Methylglyoxal synthase from Clostridium acetobutylicum poses a problem of mixed chemistry: at this site, aliphatic and aromatic side chains lie among charged and polar ones, spread over helices and loops. A binder has to cover the greasy parts without stranding polar groups away from water. Every structure and outcome described here came from computational prediction, not from measurement.

Target sequence: MNSKKKIALVAHDNRKKALISWCEANSEVLSNHSLCGTGTTAKLIKEATGLEVFPYKSGPMGGDQQIGAAIVNEDIDFMIFFWDPLTAQPHDPDVKALLRISVLYDIPIAMNESTAEFLIKSPIMKEQHERHIIDYYQKIRKDNF

Starting design, a three-helix minibinder of 69 residues: SSSLFRVAQRLADAIARFERRYGDRATHAHKVKLLEELLDILDAAKAKGEIDESWFKLFVVQLFIYLNQ

Folding the sequences together gives this model.
Amino acid sequence: MNSKKKIALVAHDNRKKALISWCEANSEVLSNHSLCGTGTTAKLIKEATGLEVFPYKSGPMGGDQQIGAAIVNEDIDFMIFFWDPLTAQPHDPDVKALLRISVLYDIPIAMNESTAEFLIKSPIMKEQHERHIIDYYQKIRKDNF
Amino acid sequence: SSSLFRVAQRLADAIARFERRYGDRATHAHKVKLLEELLDILDAAKAKGEIDESWFKLFVVQLFIYLNQ
């Protein structure tokens, strides 16, 4: 990942206020990076902070599929994903699916305010960072996994 | 998009045929052959422009996850 990060901002409905508050508190740092999120979340963050946030669509395949595609295409460097462990809604992003892709593609993921704080204060926020990514196409074709 | 849906349906149809034929009796060799067929479907879809590089990579990693569950 480059020194200018591509950051995904995602939250379940009941976690959106916490994510927006975190973005408000960190808006100066976030303004130096490229931001994306799901359509509603991206709009709410822009309204609260003035930050430019690229909105992924919520379509028949869901916003989590678009974010997954962006992760595997290296269009996302790390993700802030405030998910709700208590009362997830049917339209909320799939937690397990996003976590699996994030682990396999070696992106940092913060699922709470404390982890997001550690991430945003890291010296790596201003540096290049090489990720350890397996070529899954070749692993299947050559290694028979 | 409708092309993404069609590609996903081709994968699902191949998986459904495999499950009907083998079910719980599928050997590792049977699963390897299924995976090769699914990758051939994805390669063809990408070559036809039905999916771009990002969706191709996503389908590949999702197949890898599916077969390890």

Each candidate was made from, and compared with, the reference: the best design up to that point.

## Candidate 1

V61→E + F64→V was predicted to be severely damaging. On binder helix 3, V61 had rested against target Y105 and Y136, and F64 against target Y136, K139, I140 and F145. The mutant could not be placed reliably. Burying a carboxylate and removing a ring were both plausible causes.

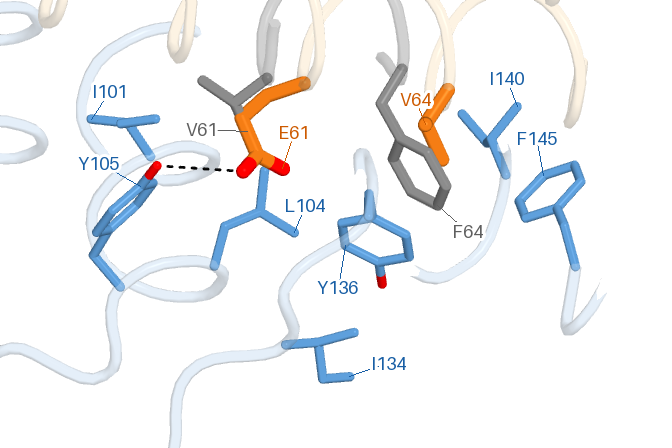
V61→E + F64→V near target Y105, Y136, I140 and F145, with old side chains gray, new ones orange and target residues blue. In every panel, a dashed line is a polar contact in that particular model; only those that persist from model to model count as bonds in the text.

## Candidate 2

L4→W + F64→V was predicted to be damaging. L4, on binder helix 1, had made no consistent contact, and no dependable complex emerged for the mutant. Suspicion fell on the loss of the well-packed F64 ring, though the bulky tryptophan may have contributed.

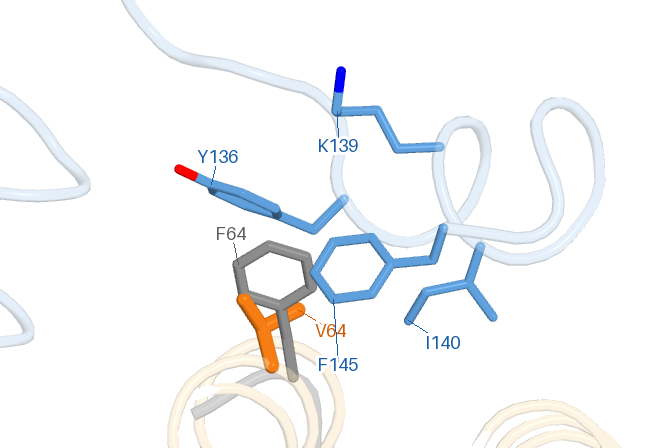
F64→V beside target Y136, K139, I140 and F145.

## Candidate 3

The prediction for K57→S + Q62→L, both on helix 3, was a damaging one. K57 had lain against target V72, while Q62 had no steady partner. Serine lacks the long aliphatic stem with which lysine can cover a valine, but the mutant's placement was too uncertain to confirm that explanation.

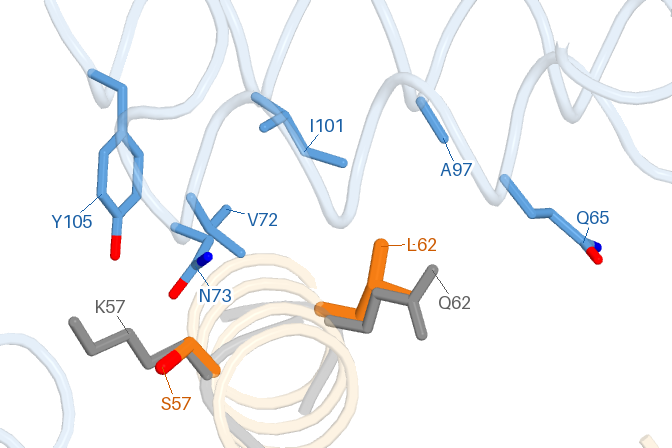
K57→S + Q62→L near target Q65, V72, N73 and I101.

## Candidate 4

S2→T + E36→H was predicted to be advantageous, and the pair entered the reference. Binder loop position 2 had no steady contact in either form. On helix 2, E36 had only grazed target R141 and N144, whereas histidine packed against target I140 and hydrogen-bonded to its backbone. A ring able to do both was the likelier source of the gain.

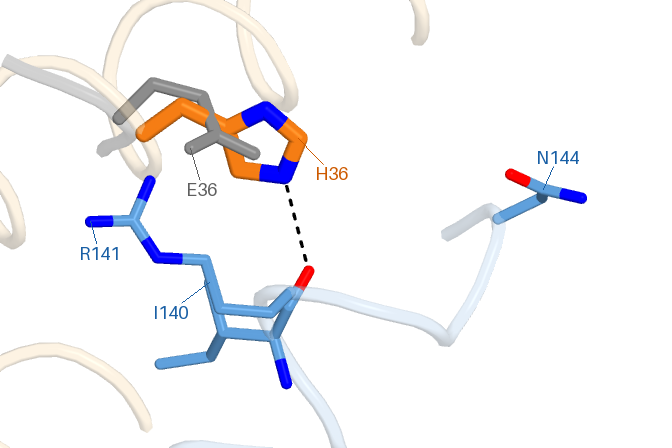
E36→H beside target I140, R141 and N144.

## Candidate 5

L35→G + S54→A, predicted to be strongly advantageous, was carried forward. On helix 2, L35 had covered target I140 and F145, while glycine scarcely reached I140. On helix 3, alanine kept serine's contacts with target A69 and N73. Binder K31 now met target F145, binder L67 met target I140, and binder H36 traded its packing on I140 for a hydrogen bond to the target R141 backbone. Removing the leucine may have let its neighbours settle closer, and alanine may have steadied its helix.

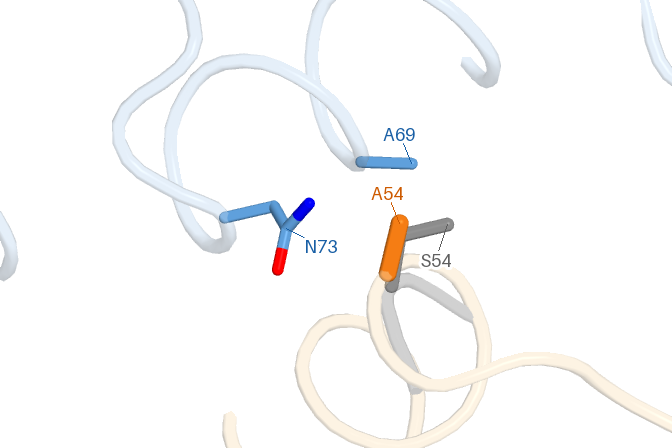
S54→A beside target A69 and N73.

## Candidate 6

H36→W + I65→Q came out as severely damaging in prediction, with no reliable complex. H36 had hydrogen-bonded to target D143 and the backbone of I140 and R141, and I65, on helix 3, had packed against target R100 and L104. Tryptophan may have been too large for the first site, or glutamine too polar for the second.

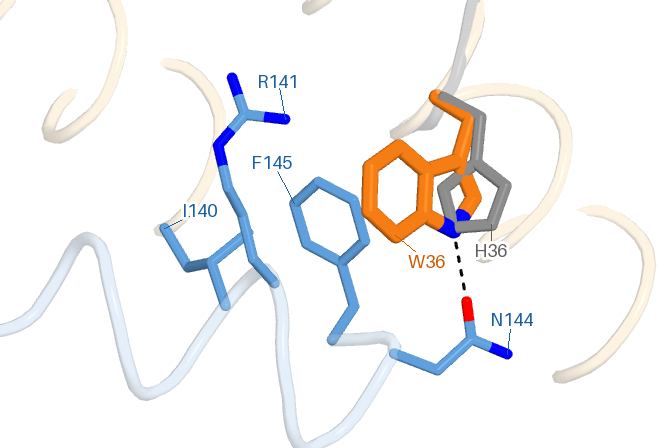
H36→W near target I140, R141, N144 and F145, with the old binder laid onto the new pose.

## Candidate 7

H28→R + V32→R was predicted to be tolerated, and the reference stayed as it was. On helix 2, R28 largely gave up histidine's packing on target F145, which binder K31 also lost. R32 kept valine's contacts with target D143 and F145 and added hydrogen bonds to their backbone. Gains and losses apparently cancelled.

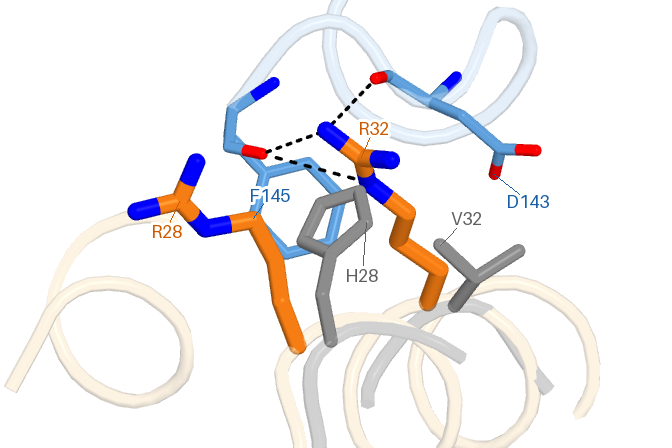
H28→R + V32→R beside target D143 and F145.

## Candidate 8

Q62→N + F64→Y made no appreciable predicted difference and was not kept. The shorter asparagine lost the hydrogen bond that Q62 made to target Q65 in this reference, while binder S1 picked up target P60. Tyrosine retained phenylalanine's target partners, Y136, K139, I140 and F145, suggesting that either ring suited this spot.

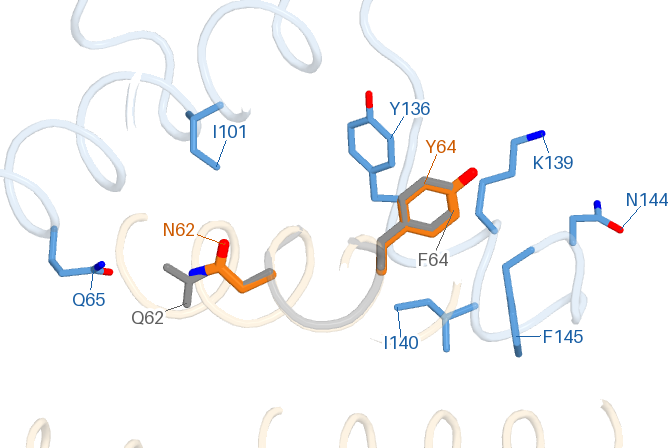
Q62→N + F64→Y among target Q65, I101, Y136, K139, I140 and F145.

## Candidate 9

L4→I + L58→V was predicted to be slightly damaging. Position 4 lost its contact with target M61. On helix 3, L58 had spanned target G68, A69, V72 and I101, but valine reached only A69 and V72, and neighbouring contacts shifted. Leucine's extra length probably suited the hollow beside the target glycine.

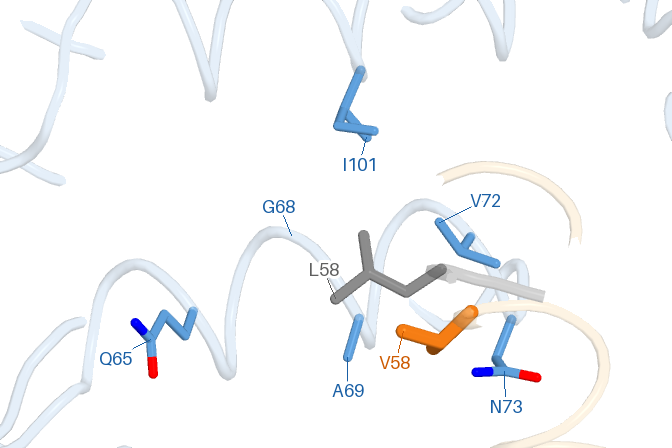
L58→V near target G68, A69, V72 and I101.

## Candidate 10

A damaging effect was predicted for L39→I + W55→N. On helix 2, isoleucine preserved leucine's packing against target Y137, I140 and R141. On helix 3, W55 had covered target M61, Q65, Q66 and A69, whereas asparagine offered just a hydrogen bond to Q65, probably a poor exchange for a broad ring. Binder H36 also lost its bond to the target I140 backbone.

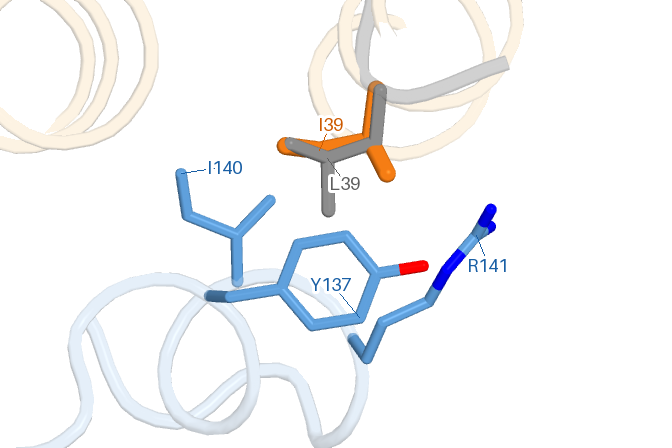
L39→I beside target Y137, I140 and R141.

## Candidate 11

E53→Y + F64→V was predicted to be severely damaging. E53, on helix 3, had merely brushed target N73, and tyrosine found no steady partner. V64 still touched target Y136 and I140 but fell short of K139 and F145. Every candidate with this valine had fared worse, pointing to a need for the ring, although the mutation was never tested alone.

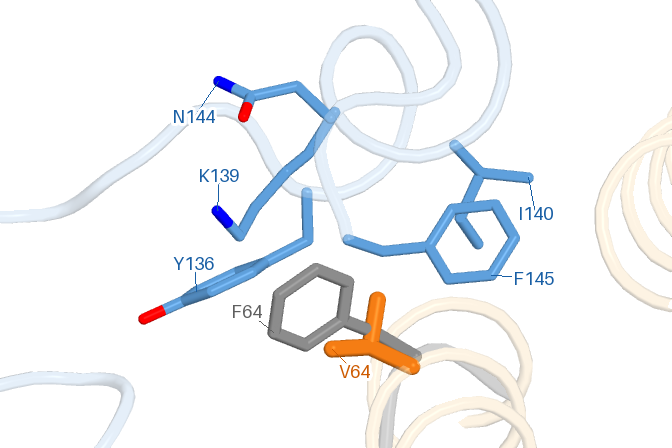
F64→V among target Y136, K139, I140 and F145.

## Candidate 12

F5→E + W55→F was tolerated in prediction, without displacing the reference. On helix 1, F5 had lain against target P60 and M61, and glutamate held neither. F55 kept target Q65, Q66 and A69 while losing M61, so the smaller ring seemed able to do most of tryptophan's work.

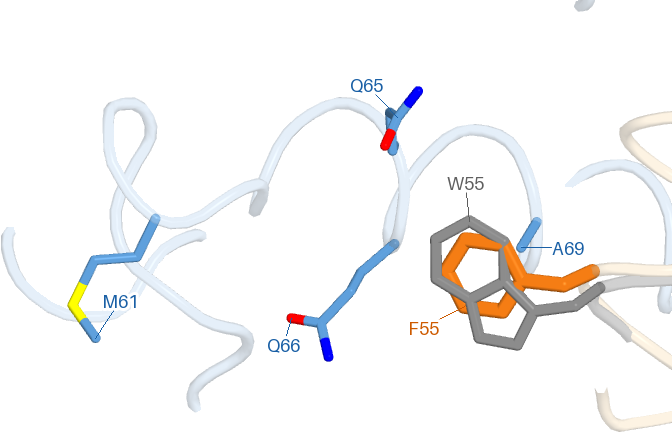
W55→F beside target M61, Q65, Q66 and A69.

## Candidate 13

H36→N + V61→A was predicted to be neutral and was not retained. Asparagine hydrogen-bonded only to target R141, where histidine had also reached I140 and D143. Alanine barely met target I101, L104 and Y105, where valine had packed against L104, Y105 and Y136. New contacts, from binder H28 to target D143 and binder F59 to target M61, may have compensated.

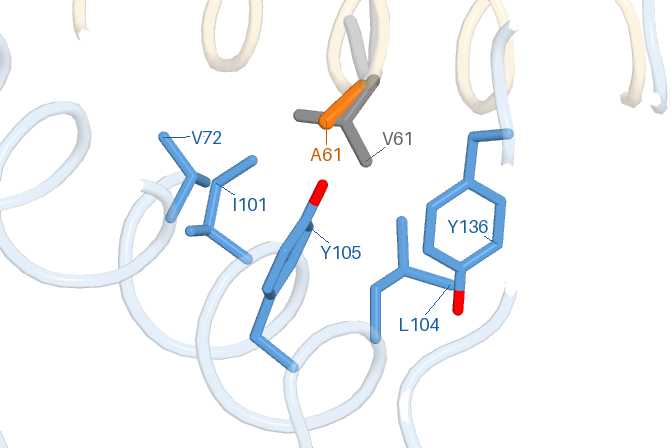
V61→A near target I101, L104, Y105 and Y136.

## Candidate 14

For F5→L + V61→Y, the predicted effect was severely damaging. L5 lost phenylalanine's hold on target P60 and M61, and Y61 kept target L104 and Y136 but not Y105. Binder A54 moved from target A69 and N73 to I101, suggesting that the large tyrosine had pushed helix 3 out of place.

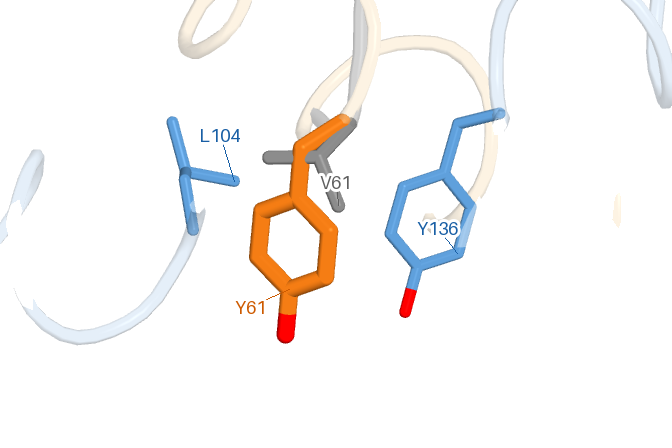
V61→Y beside target L104 and Y136, with the old binder laid onto the new pose.

## Candidate 15

L4→V + F5→E was predicted to be advantageous and became part of the reference. Position 4 switched from target M61 to P60, position 5 kept P60 but released M61, and binder W55 gained P60 too. The binder may have sat better around this loop proline. Since F5→E had brought no net gain in candidate 12, its value apparently depended on the accompanying mutation, or the benefit lay with valine.

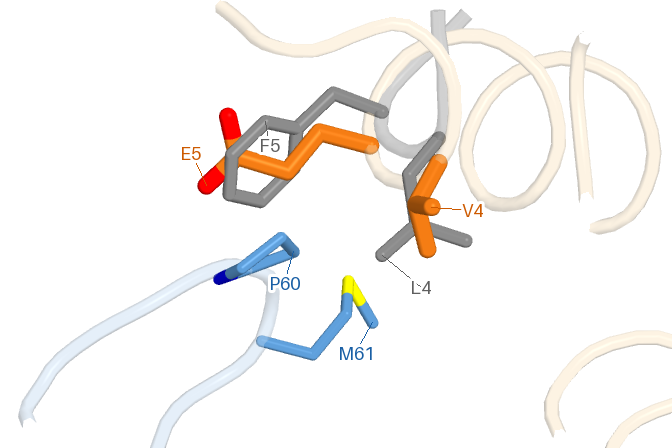
L4→V + F5→E beside target P60 and M61.

## Candidate 16

V4→I + V60→W was predicted to be severely damaging, leaving no trustworthy placement. Binder V4 had touched target P60, and binder V60, on helix 3, had nestled against target Y136 and Y137. Tryptophan probably overfilled that space, though isoleucine at position 4 had also featured in the slight setback of candidate 9.

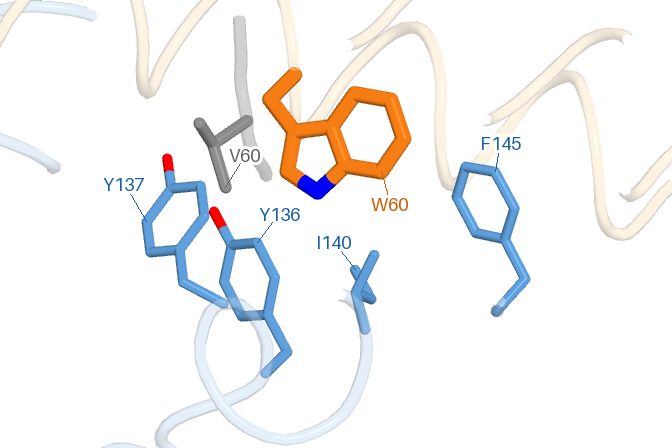
V60→W near target Y136, Y137, I140 and F145.

## Candidate 17

G35→V + F64→Y, predicted to be tolerated, left the reference unchanged. Valine packed against target I140, which glycine had hardly reached, and the ring at 64 exchanged target F145 for L104. Binder H28 and K31 lost target F145, but binder A29 gained it and H28 engaged target D143, an apparently even trade.

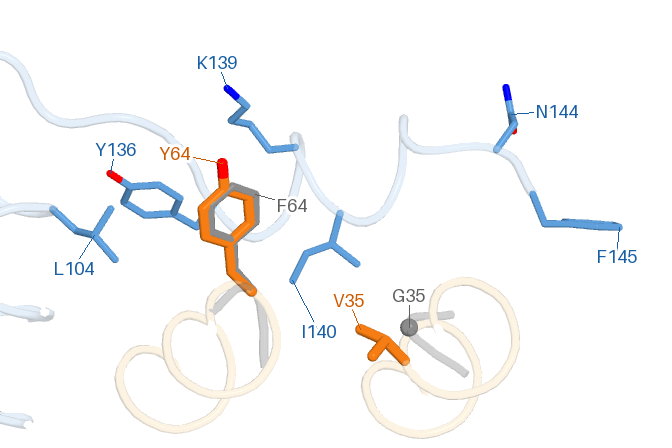
G35→V + F64→Y among target L104, Y136, K139, I140 and F145.

## Candidate 18

Prediction marked G35→I + V61→L as severely damaging. Isoleucine packed against target I140, and leucine added target I101 and L104 to valine's Y105 and Y136. These added contacts did not explain the result. Crowding was one possibility, since binder A8 lost target M61 and binder K31 lost target F145.

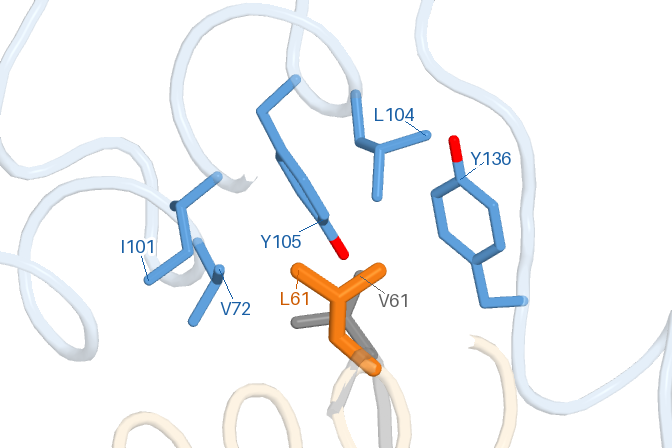
V61→L near target I101, L104, Y105 and Y136.

## Candidate 19

H36→N + W55→Y was predicted to be damaging. N36 again bonded only to target R141. Where tryptophan had spanned target P60, M61, Q65, Q66 and A69, tyrosine kept just A69, and binder helix 1 lost contacts with target P60 and M61. With N36 tolerated in candidate 13, tyrosine was the likelier cause, perhaps through its hydroxyl, as phenylalanine had been accepted in candidate 12.

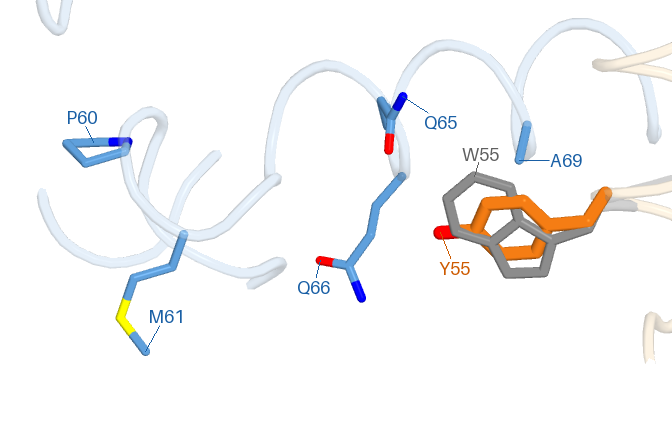
W55→Y beside target P60, M61, Q65, Q66 and A69.

## The overall best

Candidate 15 ranked highest, with predicted binding far better than that of the starting design. It carried S2→T + L4→V + F5→E + L35→G + E36→H + S54→A, and its interface was modelled with confidence.

Final sequence: STSVERVAQRLADAIARFERRYGDRATHAHKVKLGHELLDILDAAKAKGEIDEAWFKLFVVQLFIYLNQ

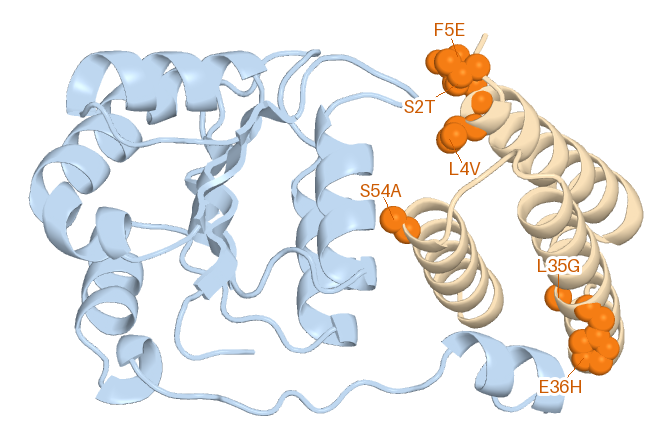
The whole final complex, with the target pale blue, the binder pale orange and side chains that differ from the start as orange spheres.

## What the target wants

The predictions favored a closely fitted nonpolar face on binder helix 3, although paired mutations left each preference an inference. That meant phenylalanine or tyrosine at 64 against target Y136, K139 and I140, tryptophan or phenylalanine at 55 over target Q65, Q66 and A69, leucine at 58, and small residues at 54, 60 and 61.

On helix 2 they favored a hydrogen-bonding histidine or asparagine at 36 near target R141, and glycine at 35, with valine tolerated. Binder L39 packed against target Y137, I140 and R141, while binder D40 and D43, never varied, formed salt bridges to R141. On helix 1, V4 with E5 suited target P60.

The changes to avoid, by the same predictions, were valine at binder position 64, asparagine or tyrosine at 55, bulk at 60 or 61, and glutamate at 61. Isoleucine at 35, tryptophan at 36, glutamine at 65 and the pair K57→S + Q62→L also deserved caution.